# Side-chain substitutions in a minibinder against a double-stranded DNA-binding protein

The target is a double-stranded DNA-binding protein, and the sequence used here may be a single domain of it. Its site is a largely helical surface, rich in aliphatic side chains, with a few polar residues and adjoining loops. All structures and effects described here are computed, so each verdict rests on a predicted interface and not on an experiment.

Target sequence: MDNKAEIIQGVDYDVQTTSYGGMTPEQVAELALAKIIHVGENANPLLKEQALAYKDSIRQVLVYYMKQAIKSNHTTVANKLREAGHSELTKLLEV

Starting binder, 65 residues: MSEKELMKNFRIWLKELQVNVLSLPFLAIVGTKEEKKRVRKEEKERLRKKAKELGLSEIFDLIFN

Predicted structure:
Amino acid sequence: MDNKAEIIQGVDYDVQTTSYGGMTPEQVAELALAKIIHVGENANPLLKEQALAYKDSIRQVLVYYMKQAIKSNHTTVANKLREAGHSELTKLLEV
Amino acid sequence: MSEKELMKNFRIWLKELQVNVLSLPFLAIVGTKEEKKRVRKEEKERLRKKAKELGLSEIFDLIFN
Repeated sequence: MDNKAEIIQGVDYDVQTTSYGGMTPEQVAELALAKIIHVGENANPLLKEQALAYKDSIRQVLVYYMKQAIKSNHTTVANKLREAGHSELTKLLEV
Repeated sequence: MSEKELMKNFRIWLKELQVNVLSLPFLAIVGTKEEKKRVRKEEKERLRKKAKELGLSEIFDLIFN
């Protein structure tokens, strides 16, 4: 049983991630943004106001870095698989 | 297992790896150094278990060693 949904920081994340077989950078960015706003609401109202004021900019930054994280991971995995003689598997990492 | 089955199972496992990779922004928000260590260890074990279920233990070892 996979119970690691808390790592992604969404009450609904576990269901959505499992059902979709992996979330897009845009979907994860929305969960992260919602968490940032929620934390501000419960602990720091000024933080909530600032997060709402910059919401679109924060979303763009999150999407960008999530895409970069995937690319970086794919490069690392492809290099390791190629070195080990599994070049056929690297085709799945170029998409 | 056949090459076709290997590719199918690796595709499934890669989706689980992507969940792990996308959790990194959330870990920047998580509190202590100890919590980050615990989460990283738990995610590695989740990925190892899934790899074993899919017959990919050798692939997991190549990627995480």

The binder meets the target mainly through its long first helix, with further contacts from helix 3. Each variant is built on the best design so far, called the template, and is compared with it.

## S23L

Ser23, in binder helix 1, only grazes Ile7 and Ile8 of the target. Replacing it with leucine is predicted to boost binding, and the variant becomes the template.

Leu23 makes no lasting contact itself, but its neighbor Leu22 now also reaches target Met23, Thr24 and Pro25. Leucine favors a helix more than serine does, so the benefit may come from steadying this turn.

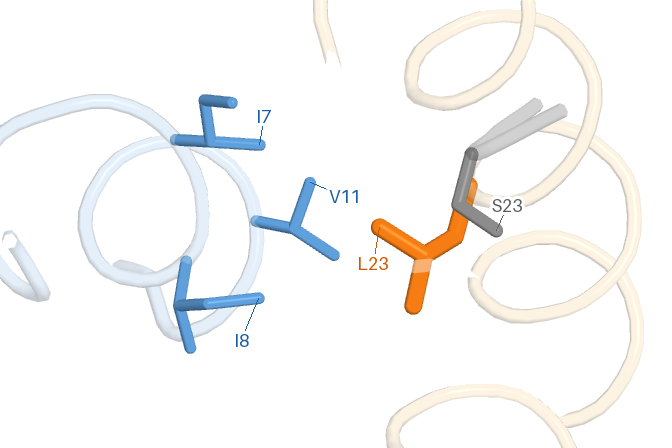
S23L near target Ile7, Ile8 and Val11, with the old side chain in gray, the new one in orange and target residues in blue. Here and below, any dashes link polar atoms that lie close in one sampled model; some don't hold up in repeat predictions, and the text doesn't count them.

## L23K + L62I

Lysine replaces binder Leu23, which has no regular partner, and isoleucine replaces Leu62 of helix 3, which rests on target Ala84. Predicted affinity falls sharply, and the template is kept.

No reliable bound arrangement emerges. The new charge, the altered branching or both could be responsible, and this variant alone cannot separate them.

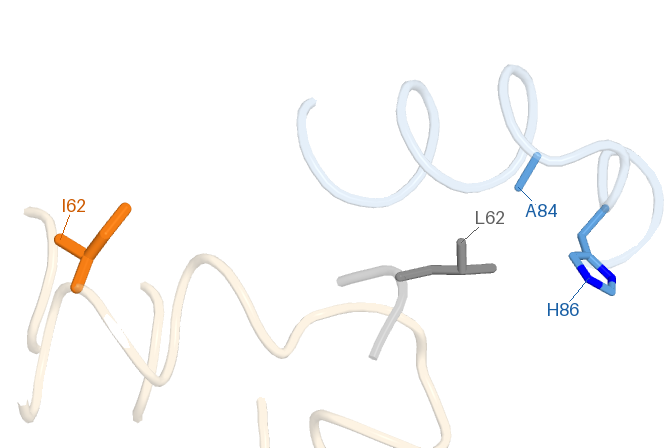
L62I beside target Ala84 and His86, with the variant superimposed on the template's pose.

## L62I

Here the binder's Leu62, next to target Ala84, becomes isoleucine with no other change. The substitution is predicted to be harmless but brings no advantage, so it is not retained.

Ile62 touches target Lys80 as well as Ala84, while the binder shifts and gives up the contacts of its Leu22 with target Met23 and its Ile29 with target Ile36. Gains and losses may cancel. Since isoleucine is tolerated, L23K is the likely cause of the preceding loss.

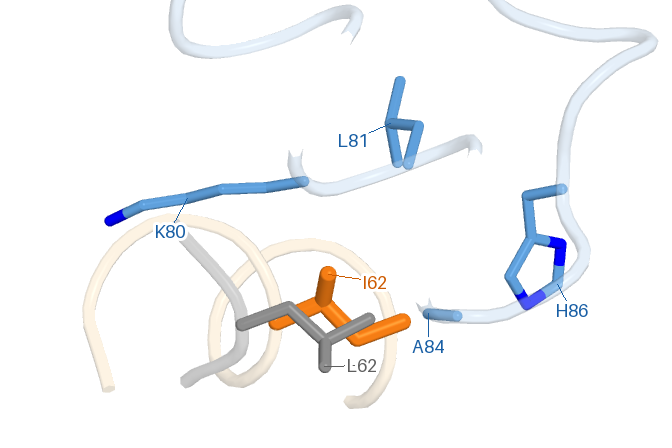
L62I among target Lys80, Leu81, Ala84 and His86.

## L62D

The same leucine, lying against target Ala84, is exchanged for a short, negatively charged aspartate. Predicted affinity rises, and L62D joins S23L in the template.

Asp62 keeps the Ala84 contact and forms a hydrogen bond to target His86. That bond plausibly outweighs several costs: binder Glu3 comes close to the like-charged target Glu88, and binder Ile63 loses its backbone hydrogen bond to target Lys80. Ile63 also takes over from binder Ile59 in contacting target Leu81.

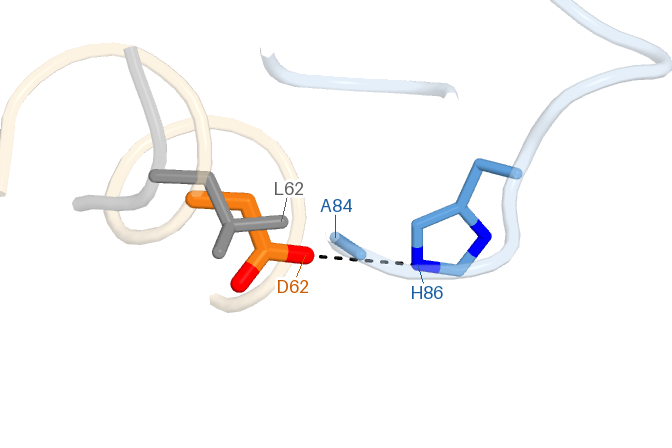
L62D with target Ala84 and His86.

## F10I

Phe10 of binder helix 1 sits among three target leucines, Leu81, Leu89 and Leu92. Isoleucine in its place is predicted to diminish binding greatly, so phenylalanine stays.

The variant cannot be placed on the target with confidence. Isoleucine is hydrophobic too, but it is probably too short to bridge these leucines as the broad aromatic ring does.

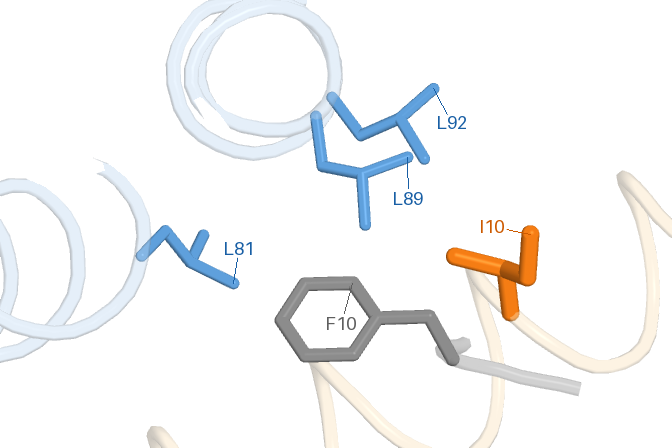
F10I and target Leu81, Leu89 and Leu92.

## N20M + D62I

Asn20 in binder helix 1, which has no consistent target contact, becomes methionine. Asp62, which touches target Ala84 and hydrogen-bonds to His86, becomes isoleucine. The pair is predicted to be helpful, and both substitutions pass into the template.

Ile62 trades the hydrogen bond for packing against target Lys80, Leu81 and Ala84. Binder Ile59 regains target Leu81 from Ile63, which recovers its backbone bond to Lys80, and the two glutamates move apart. Yet this design differs from the neutral L62I variant only by N20M, which points to methionine as a source of the gain. Met20 has no steady partner on the target, so contacts do not explain its effect; its greater helix propensity is one possibility.

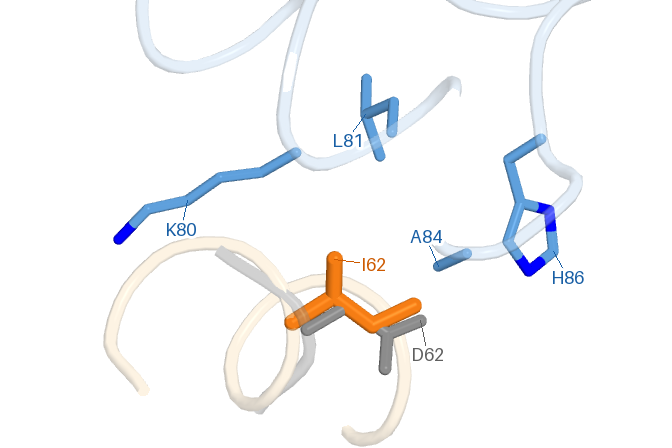
D62I facing target Lys80, Leu81, Ala84 and His86.

## Q18W + E35S

Tryptophan replaces Gln18 of binder helix 1, which hydrogen-bonds to the backbone of target Met23 and leans on Ile70. Serine replaces Glu35 of helix 2, which has no stable target contact. Together they are predicted to be very harmful, and neither is kept.

No dependable complex is obtained. Q18W is the stronger suspect, because a bulky indole is unlikely to reproduce glutamine's hydrogen bond, but a contribution from E35S cannot be excluded.

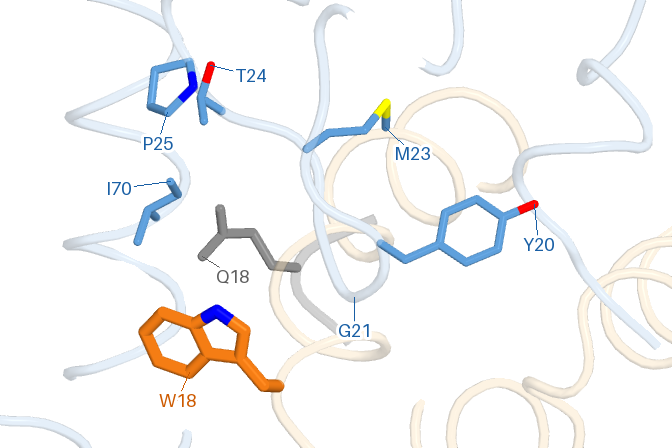
Q18W, overlaid on the template's pose, near target Tyr20, Gly21, Met23, Thr24, Pro25 and Ile70.

## V30G

Val30, at the end of binder helix 1, lies against target Ala32 and Lys35. With glycine here, predicted affinity falls steeply, and the template is unchanged.

Position 30 no longer holds the target, and the effect spreads along the helix. Binder Val21 loses target Ile70 and binder Leu22 loses target Met23 and Thr24, although the binder's Leu23 and Phe26 pick up Val28 and Met66, respectively. Glycine probably both removes a small anchor and loosens the helix end.

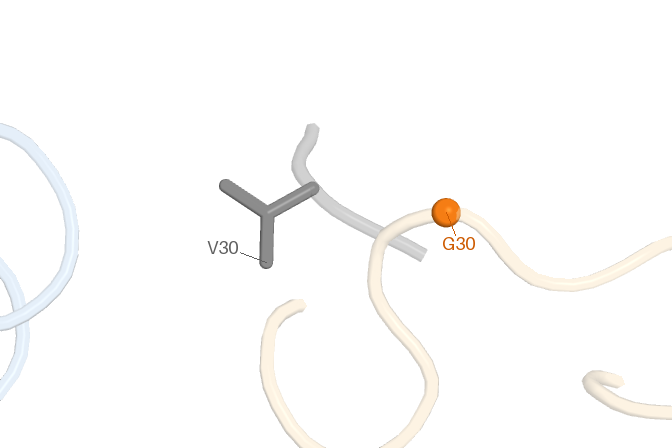
V30G with the old binder laid onto the new pose, where no target residue is near enough to be drawn.

## V30F

Phenylalanine is next to replace the binder valine that meets target Ala32 and Lys35. It is predicted to diminish binding, though less than glycine does, and is set aside.

The ring keeps both partners and adds target Ile36, but binder Pro25 parts from target Met66. The extra bulk may prop the helix away from the surface, so that a local gain costs packing elsewhere.

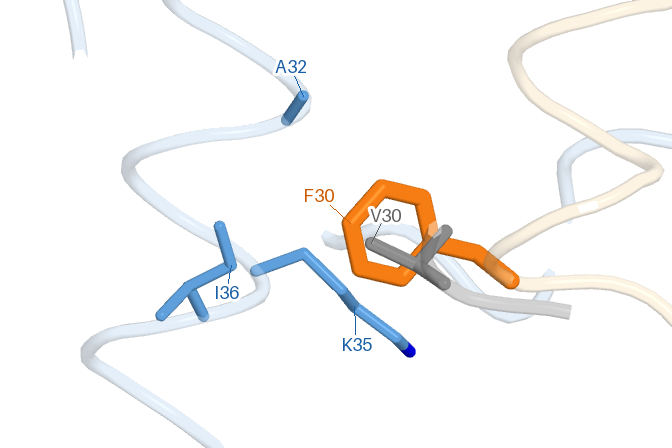
V30F against target Ala32, Lys35 and Ile36.

## I29E

Ile29 in binder helix 1 contacts target Ile36 and Tyr65. Its substitution by glutamate is predicted to be strongly harmful and is not carried forward.

Glu29 finds no stable partner and the binder moves, with the same losses and gains along helix 1 as in V30G. A carboxylate is costly to strip of water, and this largely nonpolar patch probably offers little in return.

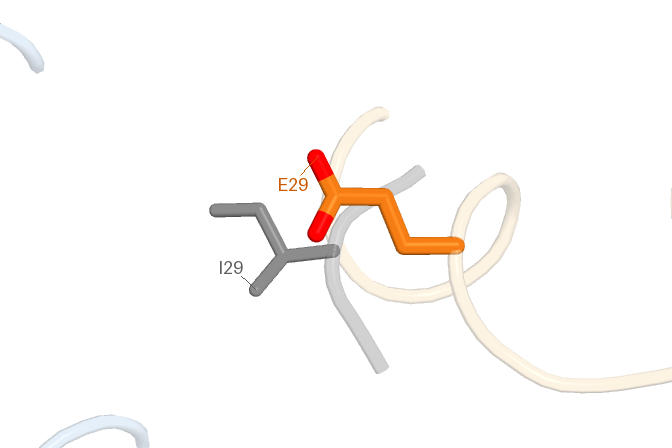
I29E with the old binder superimposed on the new pose and no target residue within drawing range.

## V30E

Binder Val30, the partner of target Ala32 and Lys35, now becomes glutamate. Predicted affinity falls by a wide margin, and valine remains.

Despite the lysine nearby in the template, no salt bridge results. Glu30 disengages and the binder shifts, its Leu22 leaving target Met23 and Thr24 and its Pro25 leaving Met66. Taken with glycine and phenylalanine, this suggests that position 30 needs a nonpolar side chain of modest size.

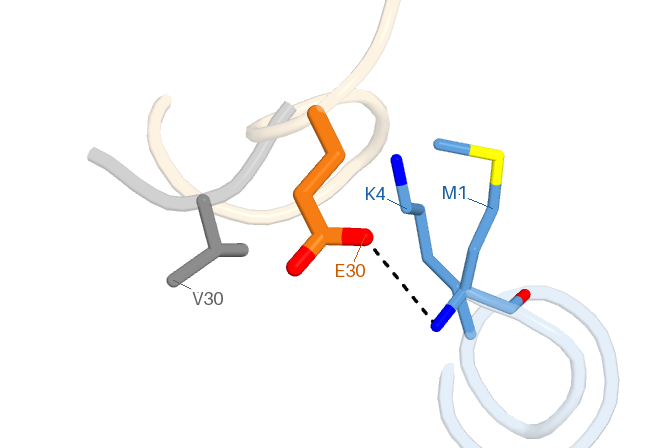
V30E with target Met1 and Lys4, the old binder being laid onto the new pose.

## E16Y + E58N

Two binder glutamates change: Glu16 in helix 1, with no persistent target contact, to tyrosine, and Glu58 in helix 3, which just brushes target His86, to asparagine. The combination is predicted to diminish binding severely, so the template stands.

The binder's placement becomes uncertain, and the sparse original contacts do not explain why. The glutamates may support the binder's own helices or charge balance, but neither substitution can be singled out.

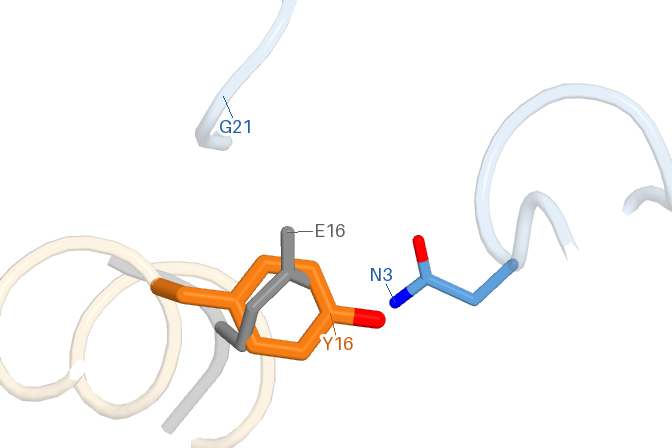
E16Y near target Asn3 and Gly21, with the variant fitted onto the template's pose.

## F26Y

Phe26 of binder helix 1 is surrounded by target Val11, Val28, Leu31, Ala32 and Lys35. Tyrosine adds a hydroxyl to its ring. The result is a large fall in predicted affinity, and the variant is dropped.

No well-defined binding mode remains. The hydroxyl would probably enter a snug, mostly hydrocarbon pocket that lacks either room or a hydrogen-bond partner for it.

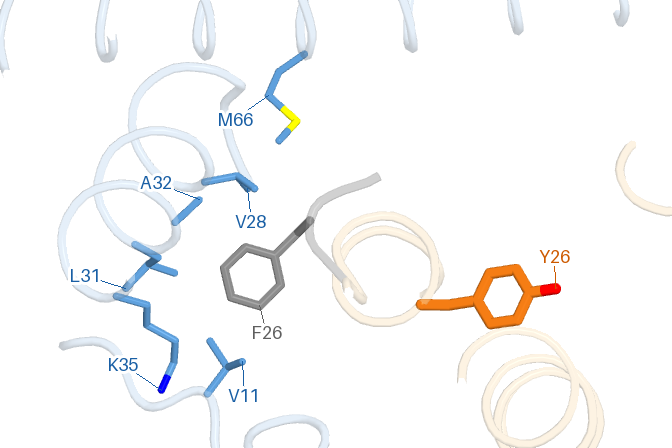
F26Y, placed on the template's pose, amid target Val11, Val28, Leu31, Ala32, Lys35 and Met66.

## R11K

Arg11, in binder helix 1, lies across target Leu92. Changing it to lysine leaves predicted affinity about the same, and the template keeps arginine.

Lys11 makes only glancing contact with Leu92. That packing therefore seems to contribute little, although the role of the positive charge, which both residues carry, is untested.

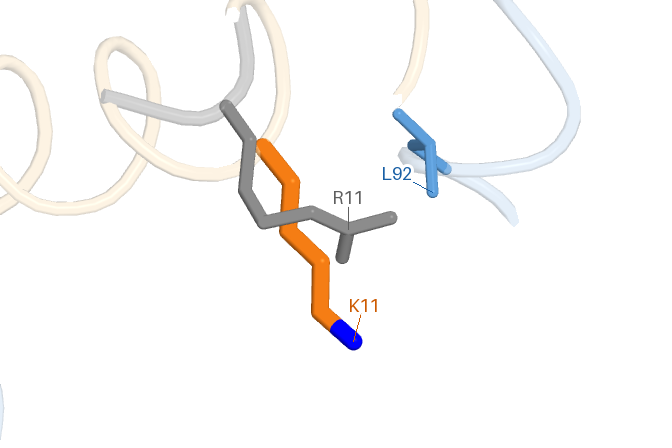
R11K beside target Leu92.

## V19F

In the template, Val19 of binder helix 1 touches Met23 in a target loop. Phenylalanine at this position is predicted to be markedly harmful and is not adopted.

The ring merely skims target Gly22 and Met23. The binder is displaced, separating its Val30 from target Ala32 and its Ile62 from target Leu81. There appears to be too little space beside the loop for so large a group.

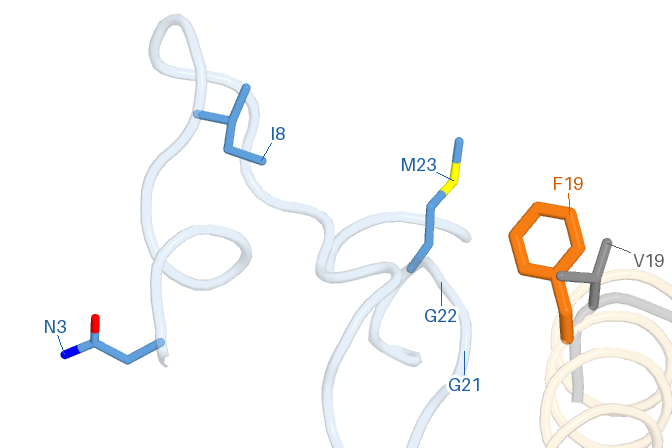
V19F with target Asn3, Ile8, Gly21, Gly22 and Met23.

## F26W

Tryptophan replaces binder Phe26 in the pocket lined by target Val11, Val28, Leu31, Ala32 and Lys35. Predicted affinity falls far below that of the template, which is retained.

Trp26 still occupies the pocket, reaching target Tyr13 and losing Lys35, an exchange that hardly accounts for so large an effect. As tyrosine also fares badly, the likeliest reading is that the pocket closely matches a plain phenyl ring.

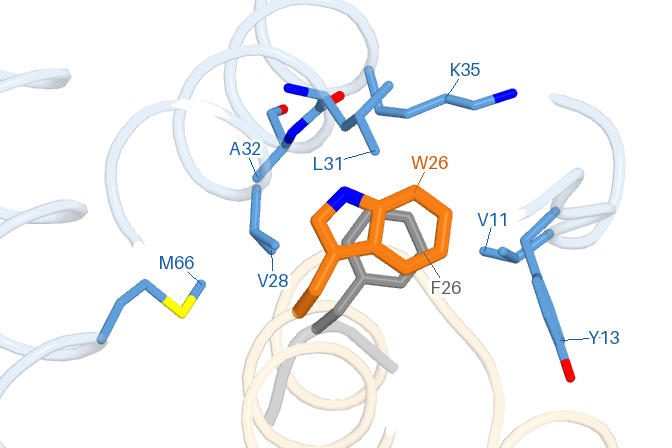
F26W among target Val11, Tyr13, Val28, Leu31, Ala32, Lys35 and Met66.

## The final template

The best design of the series carries N20M + S23L + L62I relative to the start. It is predicted to bind far better than the starting binder, and its interface is modelled with confidence.

Final sequence: MSEKELMKNFRIWLKELQVMVLLLPFLAIVGTKEEKKRVRKEEKERLRKKAKELGLSEIFDIIFN

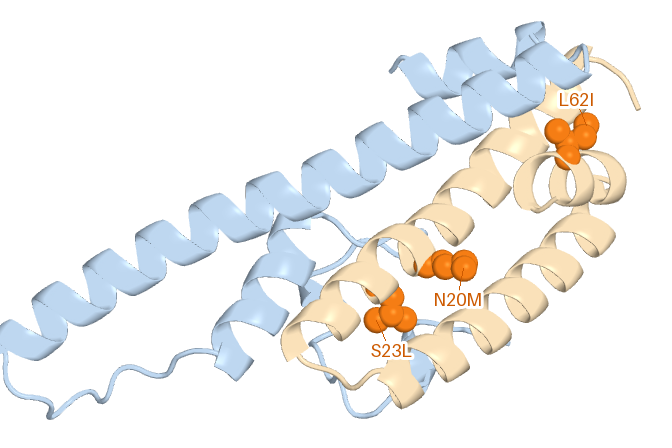
The whole final complex, with the target in pale blue, the binder in pale orange and the side chains that differ from the start as orange spheres.

## What the target wants from a binder

The predictions favor a long helix with a closely fitted hydrophobic face. Near one end, binder Phe10 spans target Leu81, Leu89 and Leu92, flanked by the binder's Leu6, Met7 and Leu14. Near the other, Phe26 fills the pocket around target Val28 and Leu31, supported by an aliphatic residue at binder position 29 and a compact nonpolar one at 30. Between them, binder Val19, Val21 and Leu22 supply packing, and Gln18 hydrogen-bonds to the target backbone.

Helix 3 adds Ile59 and Ile63, while its position 62 accepts either aliphatic packing or a hydrogen bond to target His86. Binder position 11 takes arginine or lysine. Methionine at 20 and leucine at 23 are favored without steady target contacts, perhaps because they support the helix.

The predictions disfavor shrinking Phe10 to isoleucine, enlarging Phe26, placing aromatic bulk at 19 or 30, and removing the side chain at 30. They also argue against glutamate at 29 or 30 and, probably, lysine at 23. On this surface, size and shape appear to matter as much as hydrophobicity.